Nanobody swaps against a bacteriocin immunity protein from Lacticaseibacillus

Target sequence: MKSVKNTSSKVKWFSGGNDRRQQAIEIINKLIDCPEVNQSDALLSKLDGYREELTQQKQSVPFILSRMNVDVGKSIQDNSVTLSDTANALVDELGQLSQIHWGY

Starting nanobody, numbered sequentially like the target: QVQLQESGGGLVQAGGSLTLSCAVSGLTNDRIVLGWFRQAPGKEREFVAAIKWSDGSTYYTDSVKGRFTISRDNAKNTVFLQMNSLKPEDTAVYYCAALYSGTLGGADRPEYYRYWGQGTQVTVSS

A model of the two together, with the target as the first chain:
């Protein structure tokens, strides 16, 4: 019998700070792949910077994500970026990731 | 989708020269960084050089500075790696890679690159 779809892989996704950090970097990479995102210099610059912060591991992942979600949201509005459905879903994933609490 | 194909690898004597080419297709804009990485047997993939497509600015790892030149030909959507003064330690599989970015700030980080070629072998004999 097949276990619930997320038994092993989703536990690994949320089991540690490094998993959350790598998950955030992957979502940022996918978001940057969206044409409306990589064609906005302002939005691309913000995402480049936060990806580097996550990579350096000098600040906690929740702290970085909290600032990024605010800055990215403001950059989208300030630059009148119209997000595709794909990009909106990725922004939602980043928001949900910043609110996940795992005991570790 | 961005696709990359390397060519130009081969066998060359130490002190010699070789030019690698990377044909690029599927670009949606010029905010892309093209990089060369290499991997010797039993070693981790290492950064060699990168070029920012929009303005042609470049970045090199220290061990190739002054010997290797990365360049682009916008008309042919091709990136080149001119390798001079080759040494046996330059022997590796060379990979072309691409990353959407407005800066070269993460160009040396292979985990940022979403698109990779198949690789081309460079062998430098002593």
């Amino acid at each position: 019998m097949k276990s619930v779809k997320n038994t092993s892989s989703k536990v690994k996704w949320f089991s540690g700070g490094n998993d959350r950090r790598q998950q955030a970097i992957e979502i940022i990479n996918k978001l940057i792949d969206c044409p409306e995102v990589n064609q906005s210099d302002a939005l691309l610059s913000k995402l480049d910077g936060y990806r580097e912060e996550l990579t350096q591991q000098k600040q906690s992942v929740p702290f970085i994500l909290s600032r990024m979600n605010v800055d990215v949201g403001k950059s989208i509005q300030d630059n009148s970026v119209t997000l595709s459905d794909t990009a909106n879903a990725l922004v939602d994933e980043l928001g949900q990731l910043s609110q996940i609490h795992w005991g570790y | 989708q961005v696709q990359l194909q390397e060519s130009g690898g081969g066998l060359v004597q130490a002190g010699g020269s070789l030019t690698l080419s990377c044909a690029v297709s599927g670009l949606t804009n010029d905010r892309i960084v093209l990089g060369w990485f290499r991997q010797a047997p039993g070693k981790e993939r290492e950064f060699v050089a990168a070029i920012k497509w929009s303005d042609g600015s470049t970045y090199y790892t220290d061990s190739v500075k002054g010997r290797f030149t990365i360049s682009r030909d916008n008309a042919k959507n091709t990136v080149f790696l001119q390798m001079n003064s080759l040494k046996p330690e330059d022997t590796a599989v060379y990979y072309c890679a691409a990353l959407y970015s407005g800066t070269l700030g993460g160009a040396d980080r292979p985990e940022y690159y979403r698109y990779w070629g198949q690789g081309t072998q460079v062998t430098v004999s002593s």

Every structure and binding effect described here was predicted by computer, not measured.

1. The first candidate swapped Y to D at position 100 in CDR3, where the tyrosine rested against target N38. It was predicted to be a much weaker hit than the reference, initially the starting nanobody. No reliable pose emerged. Plausibly, aspartate offered too little surface and put negative charge near target D33.

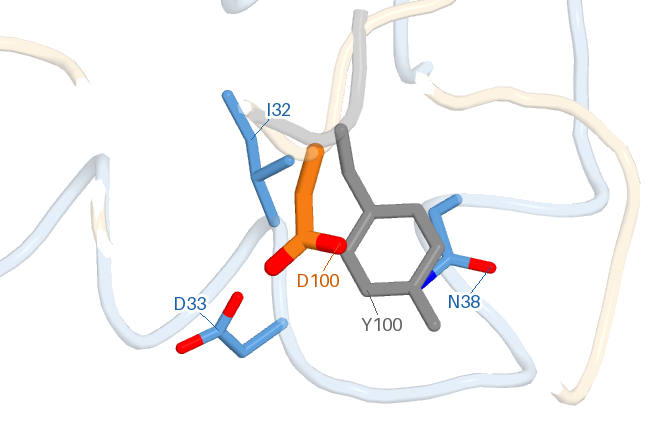
Y to D at position 100, overlaid on the earlier pose near target I32, D33 and N38, with the old side chain gray, the new one orange and target residues blue. These views use one predicted model apiece and draw its polar contacts as dashes; the text counts only contacts that most of the models share.

2. Next came S to Y at position 101, whose serine hydrogen-bonded to target D48. With tyrosine in place, predicted binding was far weaker than for the reference. The pose was uncertain, but the ring may have been too bulky here.

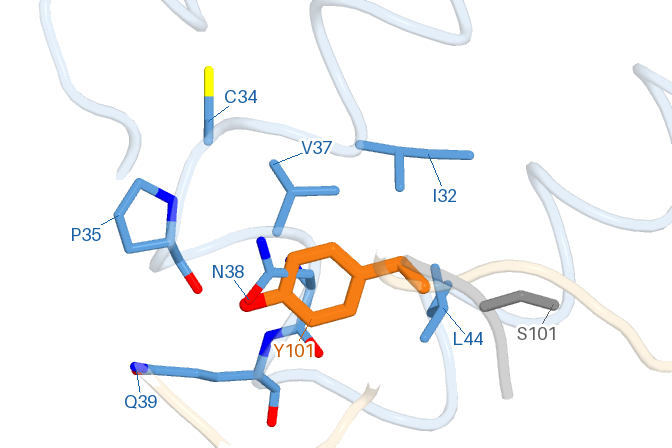
S to Y at position 101, overlaid on the earlier pose near target I32, N38, Q39 and L44.

3. The same serine, partner to target D48, was swapped S to H at position 101. Once histidine was introduced, the nanobody became a weaker binder in the prediction. It had no dependable pose either, suggesting that this spot suited a small hydrogen-bond donor better than a ring.

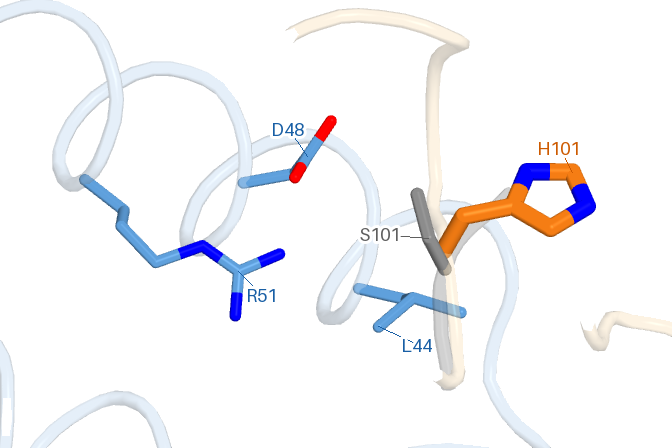
S to H at position 101, with target L44, D48 and R51.

4. In CDR1, R to G at position 31 replaced an arginine that lay against target Q39 and L44 and salt-bridged to D41. This candidate was expected to bind much more loosely. No trustworthy pose was found; glycine presumably gave up both the charge pairing and the packing.

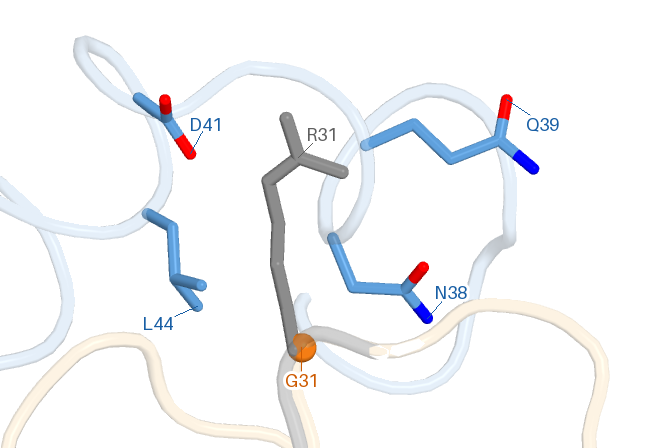
R to G at position 31, overlaid on the earlier pose near target Q39, D41 and L44.

5. Y to R at position 112 replaced a CDR3 tyrosine that leaned on target R51 and hydrogen-bonded to its backbone, E52 and T55. The swap sharply weakened predicted affinity. The pose was unresolved, though a long, positive side chain directly against R51 may have been the trouble.

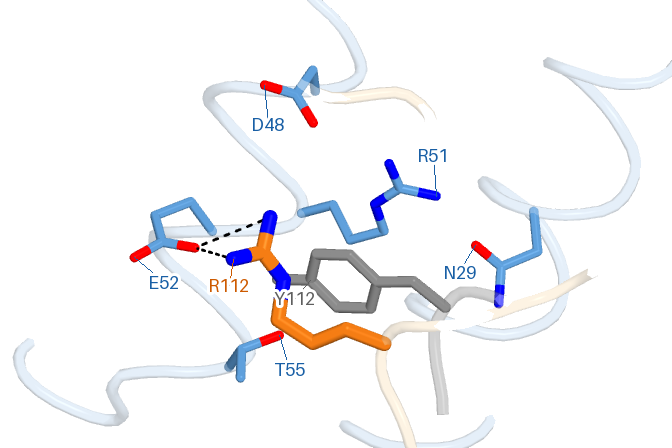
Y to R at position 112, with target R51, E52 and T55.

6. L to R at position 99 changed a CDR3 leucine that only grazed target R51. This was a keeper, predicted to bind better, and it became the reference. The arginine sat near the like-charged R51, while binder T103 gained contact with target D48. Those contacts did not clearly explain the gain, although extra positive charge might have suited this largely acidic site.

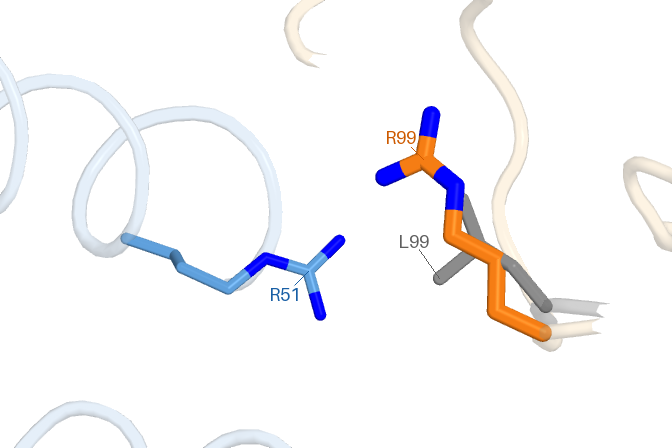
L to R at position 99, with target R51.

7. This candidate combined R to Q at position 31, R to N at position 99 and E to A at position 111. Binder R31 had contacted target Q39, D41 and L44, R99 lay near target R51, and E111 made a backbone hydrogen bond with target N29. It was a far weaker predicted hit than the reference, without a credible pose. Losing the D41 salt bridge may have contributed, but the swaps could not be judged separately.

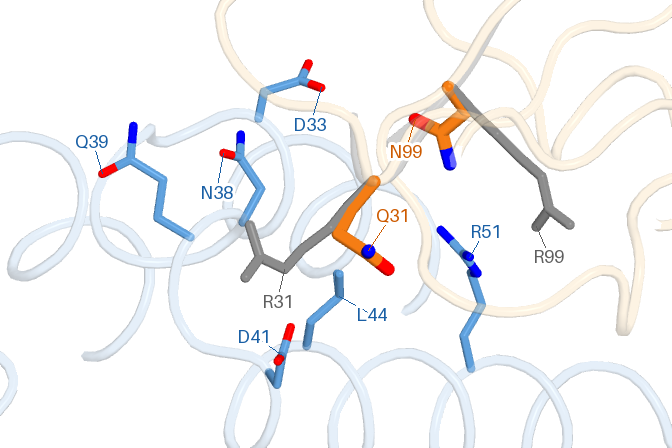
R to Q at position 31 and R to N at position 99, overlaid on the earlier pose near target D41, L44 and R51.

8. R to K at position 114 altered a CDR3 arginine that salt-bridged to target E26 and D33 and touched target N29. With lysine there, computed binding was weaker than for the reference. Only the D33 interactions survived. In this setting, arginine's broader tip probably spanned the acids more easily.

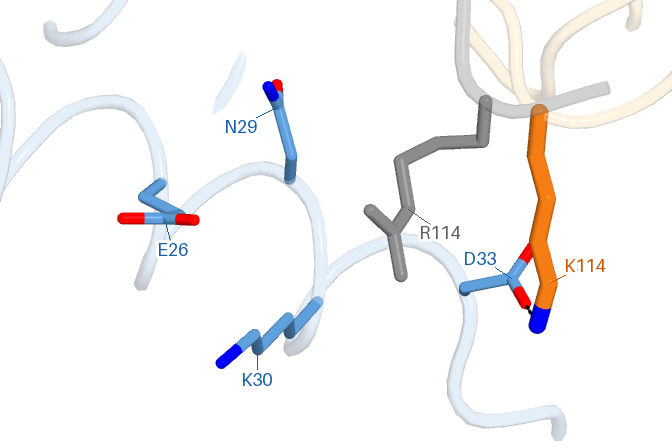
R to K at position 114, with target E26, N29 and D33.

9. G to L at position 102, T to S at position 103 and Y to R at position 115 came together. The glycine's backbone had hydrogen-bonded to target D48, the threonine touched D48, and the tyrosine hydrogen-bonded to target D33. The nanobody became a tighter predicted binder, and all three swaps entered the reference. L102 kept the backbone bond and settled against target D41, L44 and S45, while S103 only brushed D48. R115 salt-bridged to D33, and binder R114 reached target K30. Added packing and charge pairing were both plausible causes, but neither was isolated.

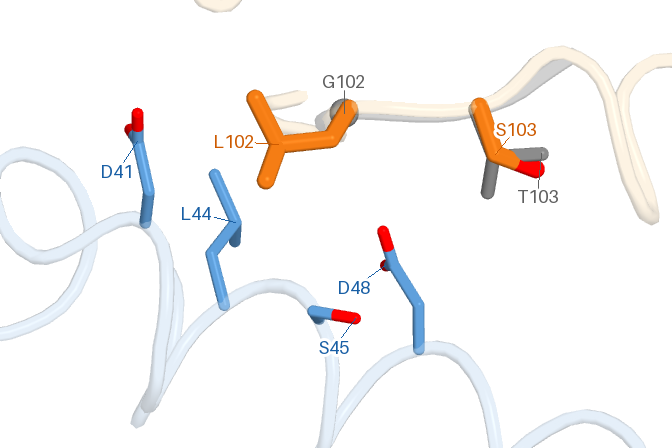
G to L at position 102 and T to S at position 103, with target D41, L44, S45 and D48.

10. R to E at position 31 reversed the charge of the residue touching target Q39 and L44 and pairing with D41. The candidate was modelled as binding far more loosely. No convincing pose formed, consistent with an attraction to D41 turning into repulsion.

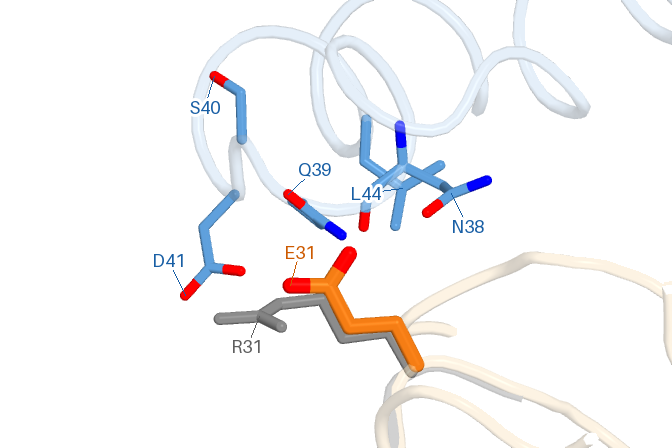
R to E at position 31, overlaid on the earlier pose near target Q39, D41 and L44.

11. R to K at position 114 was tried on the updated reference, where arginine contacted target N29 and K30 and salt-bridged to D33. It lowered predicted affinity. Lysine merely skimmed those residues, although binder R31 gained packing with target D41. The shorter side chain apparently fitted this arrangement less well.

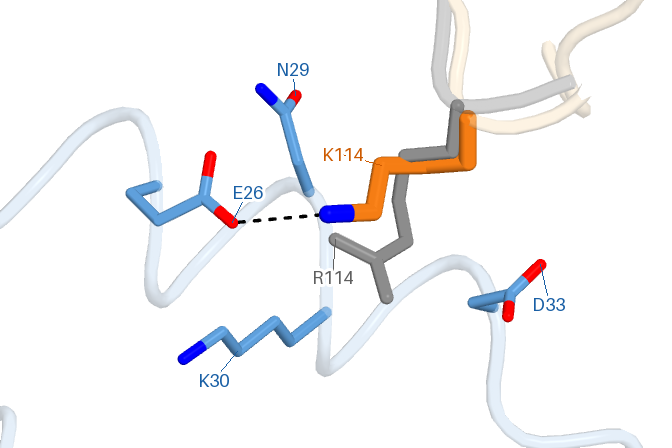
R to K at position 114, with target N29, K30 and D33.

12. S to R at position 103 replaced a serine in faint contact with target D48. This one was dropped, with much worse predicted binding. No firm pose was available to explain it; arginine may have been too large, despite the nearby acids.

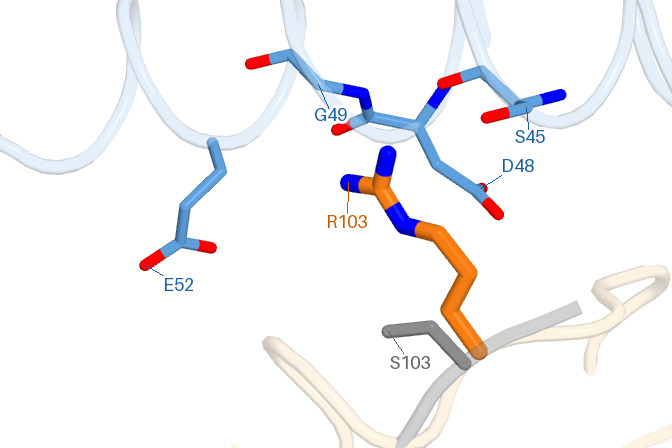
S to R at position 103, overlaid on the earlier pose near target S45, D48 and E52.

13. Y to T at position 112 replaced the tyrosine that lay against target R51 and hydrogen-bonded to its backbone, E52 and T55. The candidate was a stronger predicted hit and became the reference. Threonine stayed against R51 with a backbone hydrogen bond but gave up the bonds to E52 and T55. Binder Y100 gained contact with target I32 and a backbone bond with R51. Binder R31 shifted its packing from target Q39 to D41, which binder L102 no longer touched. A small, neutral side chain may have let CDR3 settle more favorably.

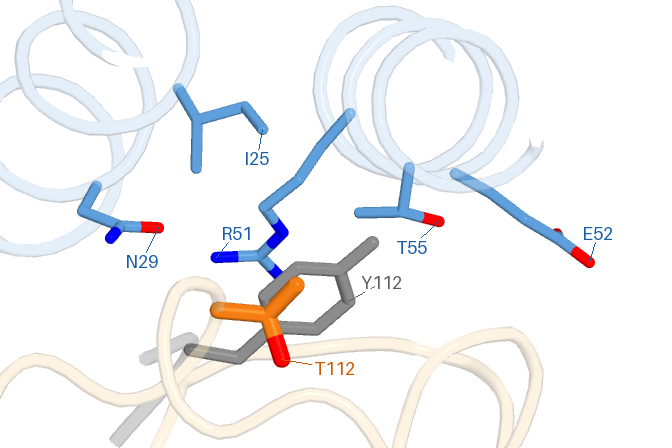
Y to T at position 112, with target R51, E52 and T55.

14. This candidate combined T to P at position 28, R to W at position 31 and R to S at position 99. Binder T28 had grazed target N38 and Q39, R31 engaged target N38, D41 and L44, and R99 sat near target R51. With these in place, predicted binding was much weaker than for the reference, and the pose was doubtful. The D41 salt bridge was again a suspect, but proline's rigidity or losing R99 could also have mattered.

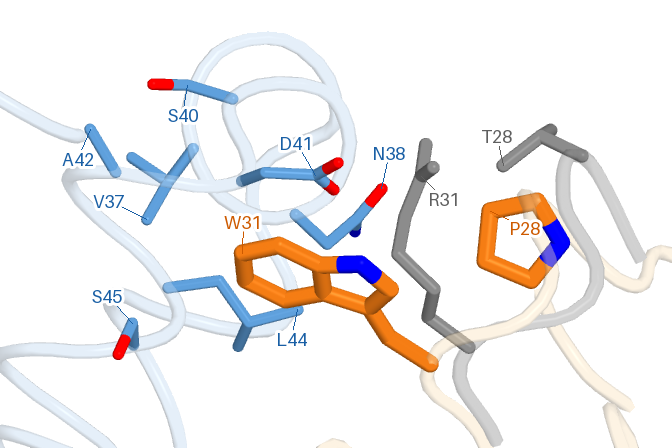
R to W at position 31 and T to P at position 28, overlaid on the earlier pose near target N38, D41 and L44.

15. R to K at position 114 returned, with arginine still touching target N29 and K30 and salt-bridging to D33. The nanobody became neither tighter nor weaker in predicted binding, so the reference stayed. Lysine touched all three without a salt bridge. Binder E111 gained contact with target T55, while binder R109 lost its hydrogen bond there. Arginine's advantage seemed to depend on the surrounding loop.

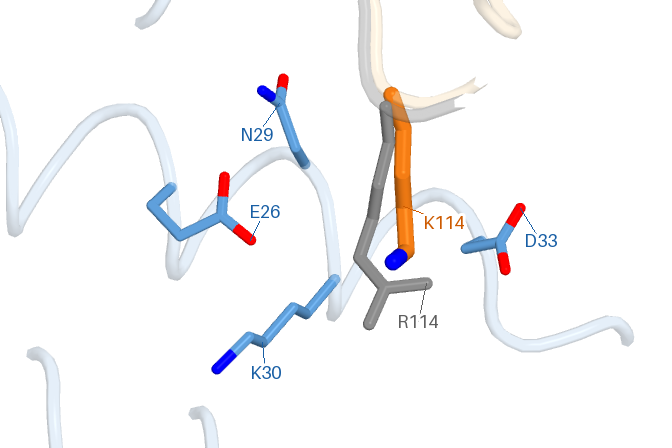
R to K at position 114, with target N29, K30 and D33.

16. L to N at position 102, E to F at position 111 and R to T at position 115 came together. The leucine had contacted target L44, S45 and D48, the glutamate target I25 and N29, and the arginine had salt-bridged to target D33. The candidate was predicted to bind much more loosely. N102 added hydrogen bonds to D41's backbone and S45, and F111 reached target T55, but T115 had no lasting contact. Binder R31 regained target Q39, while binder Y100, R109 and T112 each lost an interaction. The new contacts seemingly failed to offset those losses, though no single swap could be blamed.

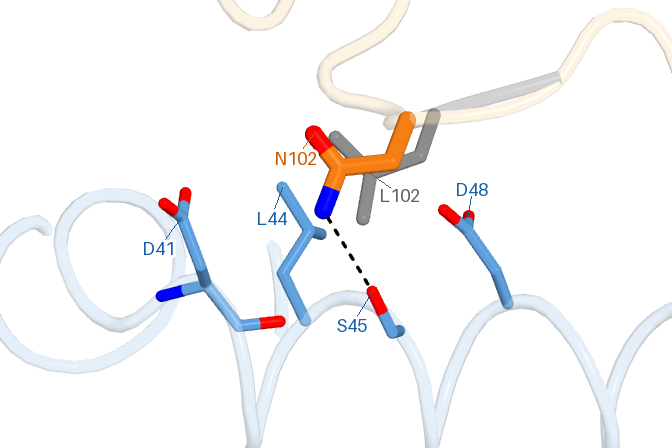
L to N at position 102, with target D41, L44, S45 and D48.

Candidate 13 was the best overall, with a confidently modelled interface and far better predicted binding than the start. It carried R99, L102, S103, T112 and R115.

Final sequence: QVQLQESGGGLVQAGGSLTLSCAVSGLTNDRIVLGWFRQAPGKEREFVAAIKWSDGSTYYTDSVKGRFTISRDNAKNTVFLQMNSLKPEDTAVYYCAARYSLSLGGADRPETYRRWGQGTQVTVSS

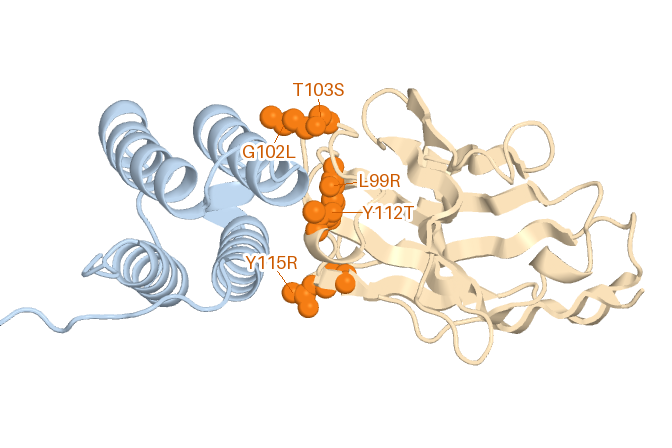
The final complex, with the target pale blue, the binder pale orange and side chains differing from the start as orange spheres.

The predictions favored a binder that met the acids on this helical surface with well-placed arginines: R31 against target D41, and R114 and R115 against target D33. Lysine at 114 matched arginine only in the last background. Binder R99 was also favored, for unclear reasons.

Between those charge pairs, the preferred design had aromatic Y100 against target I32 and N38, small S101 bonding to target D48, and hydrophobic L102 against target L44. Positions 102 and 115 were only tested in combinations, so their preferences were less certain. A compact, neutral residue suited position 112 beside target R51. Binder N29, R109 and E111 added contacts with target N38, T55 and N29, respectively.

The predictions argued against removing or reversing the charge at 31, aspartate at 100, rings at 101, and arginine at 103 or 112.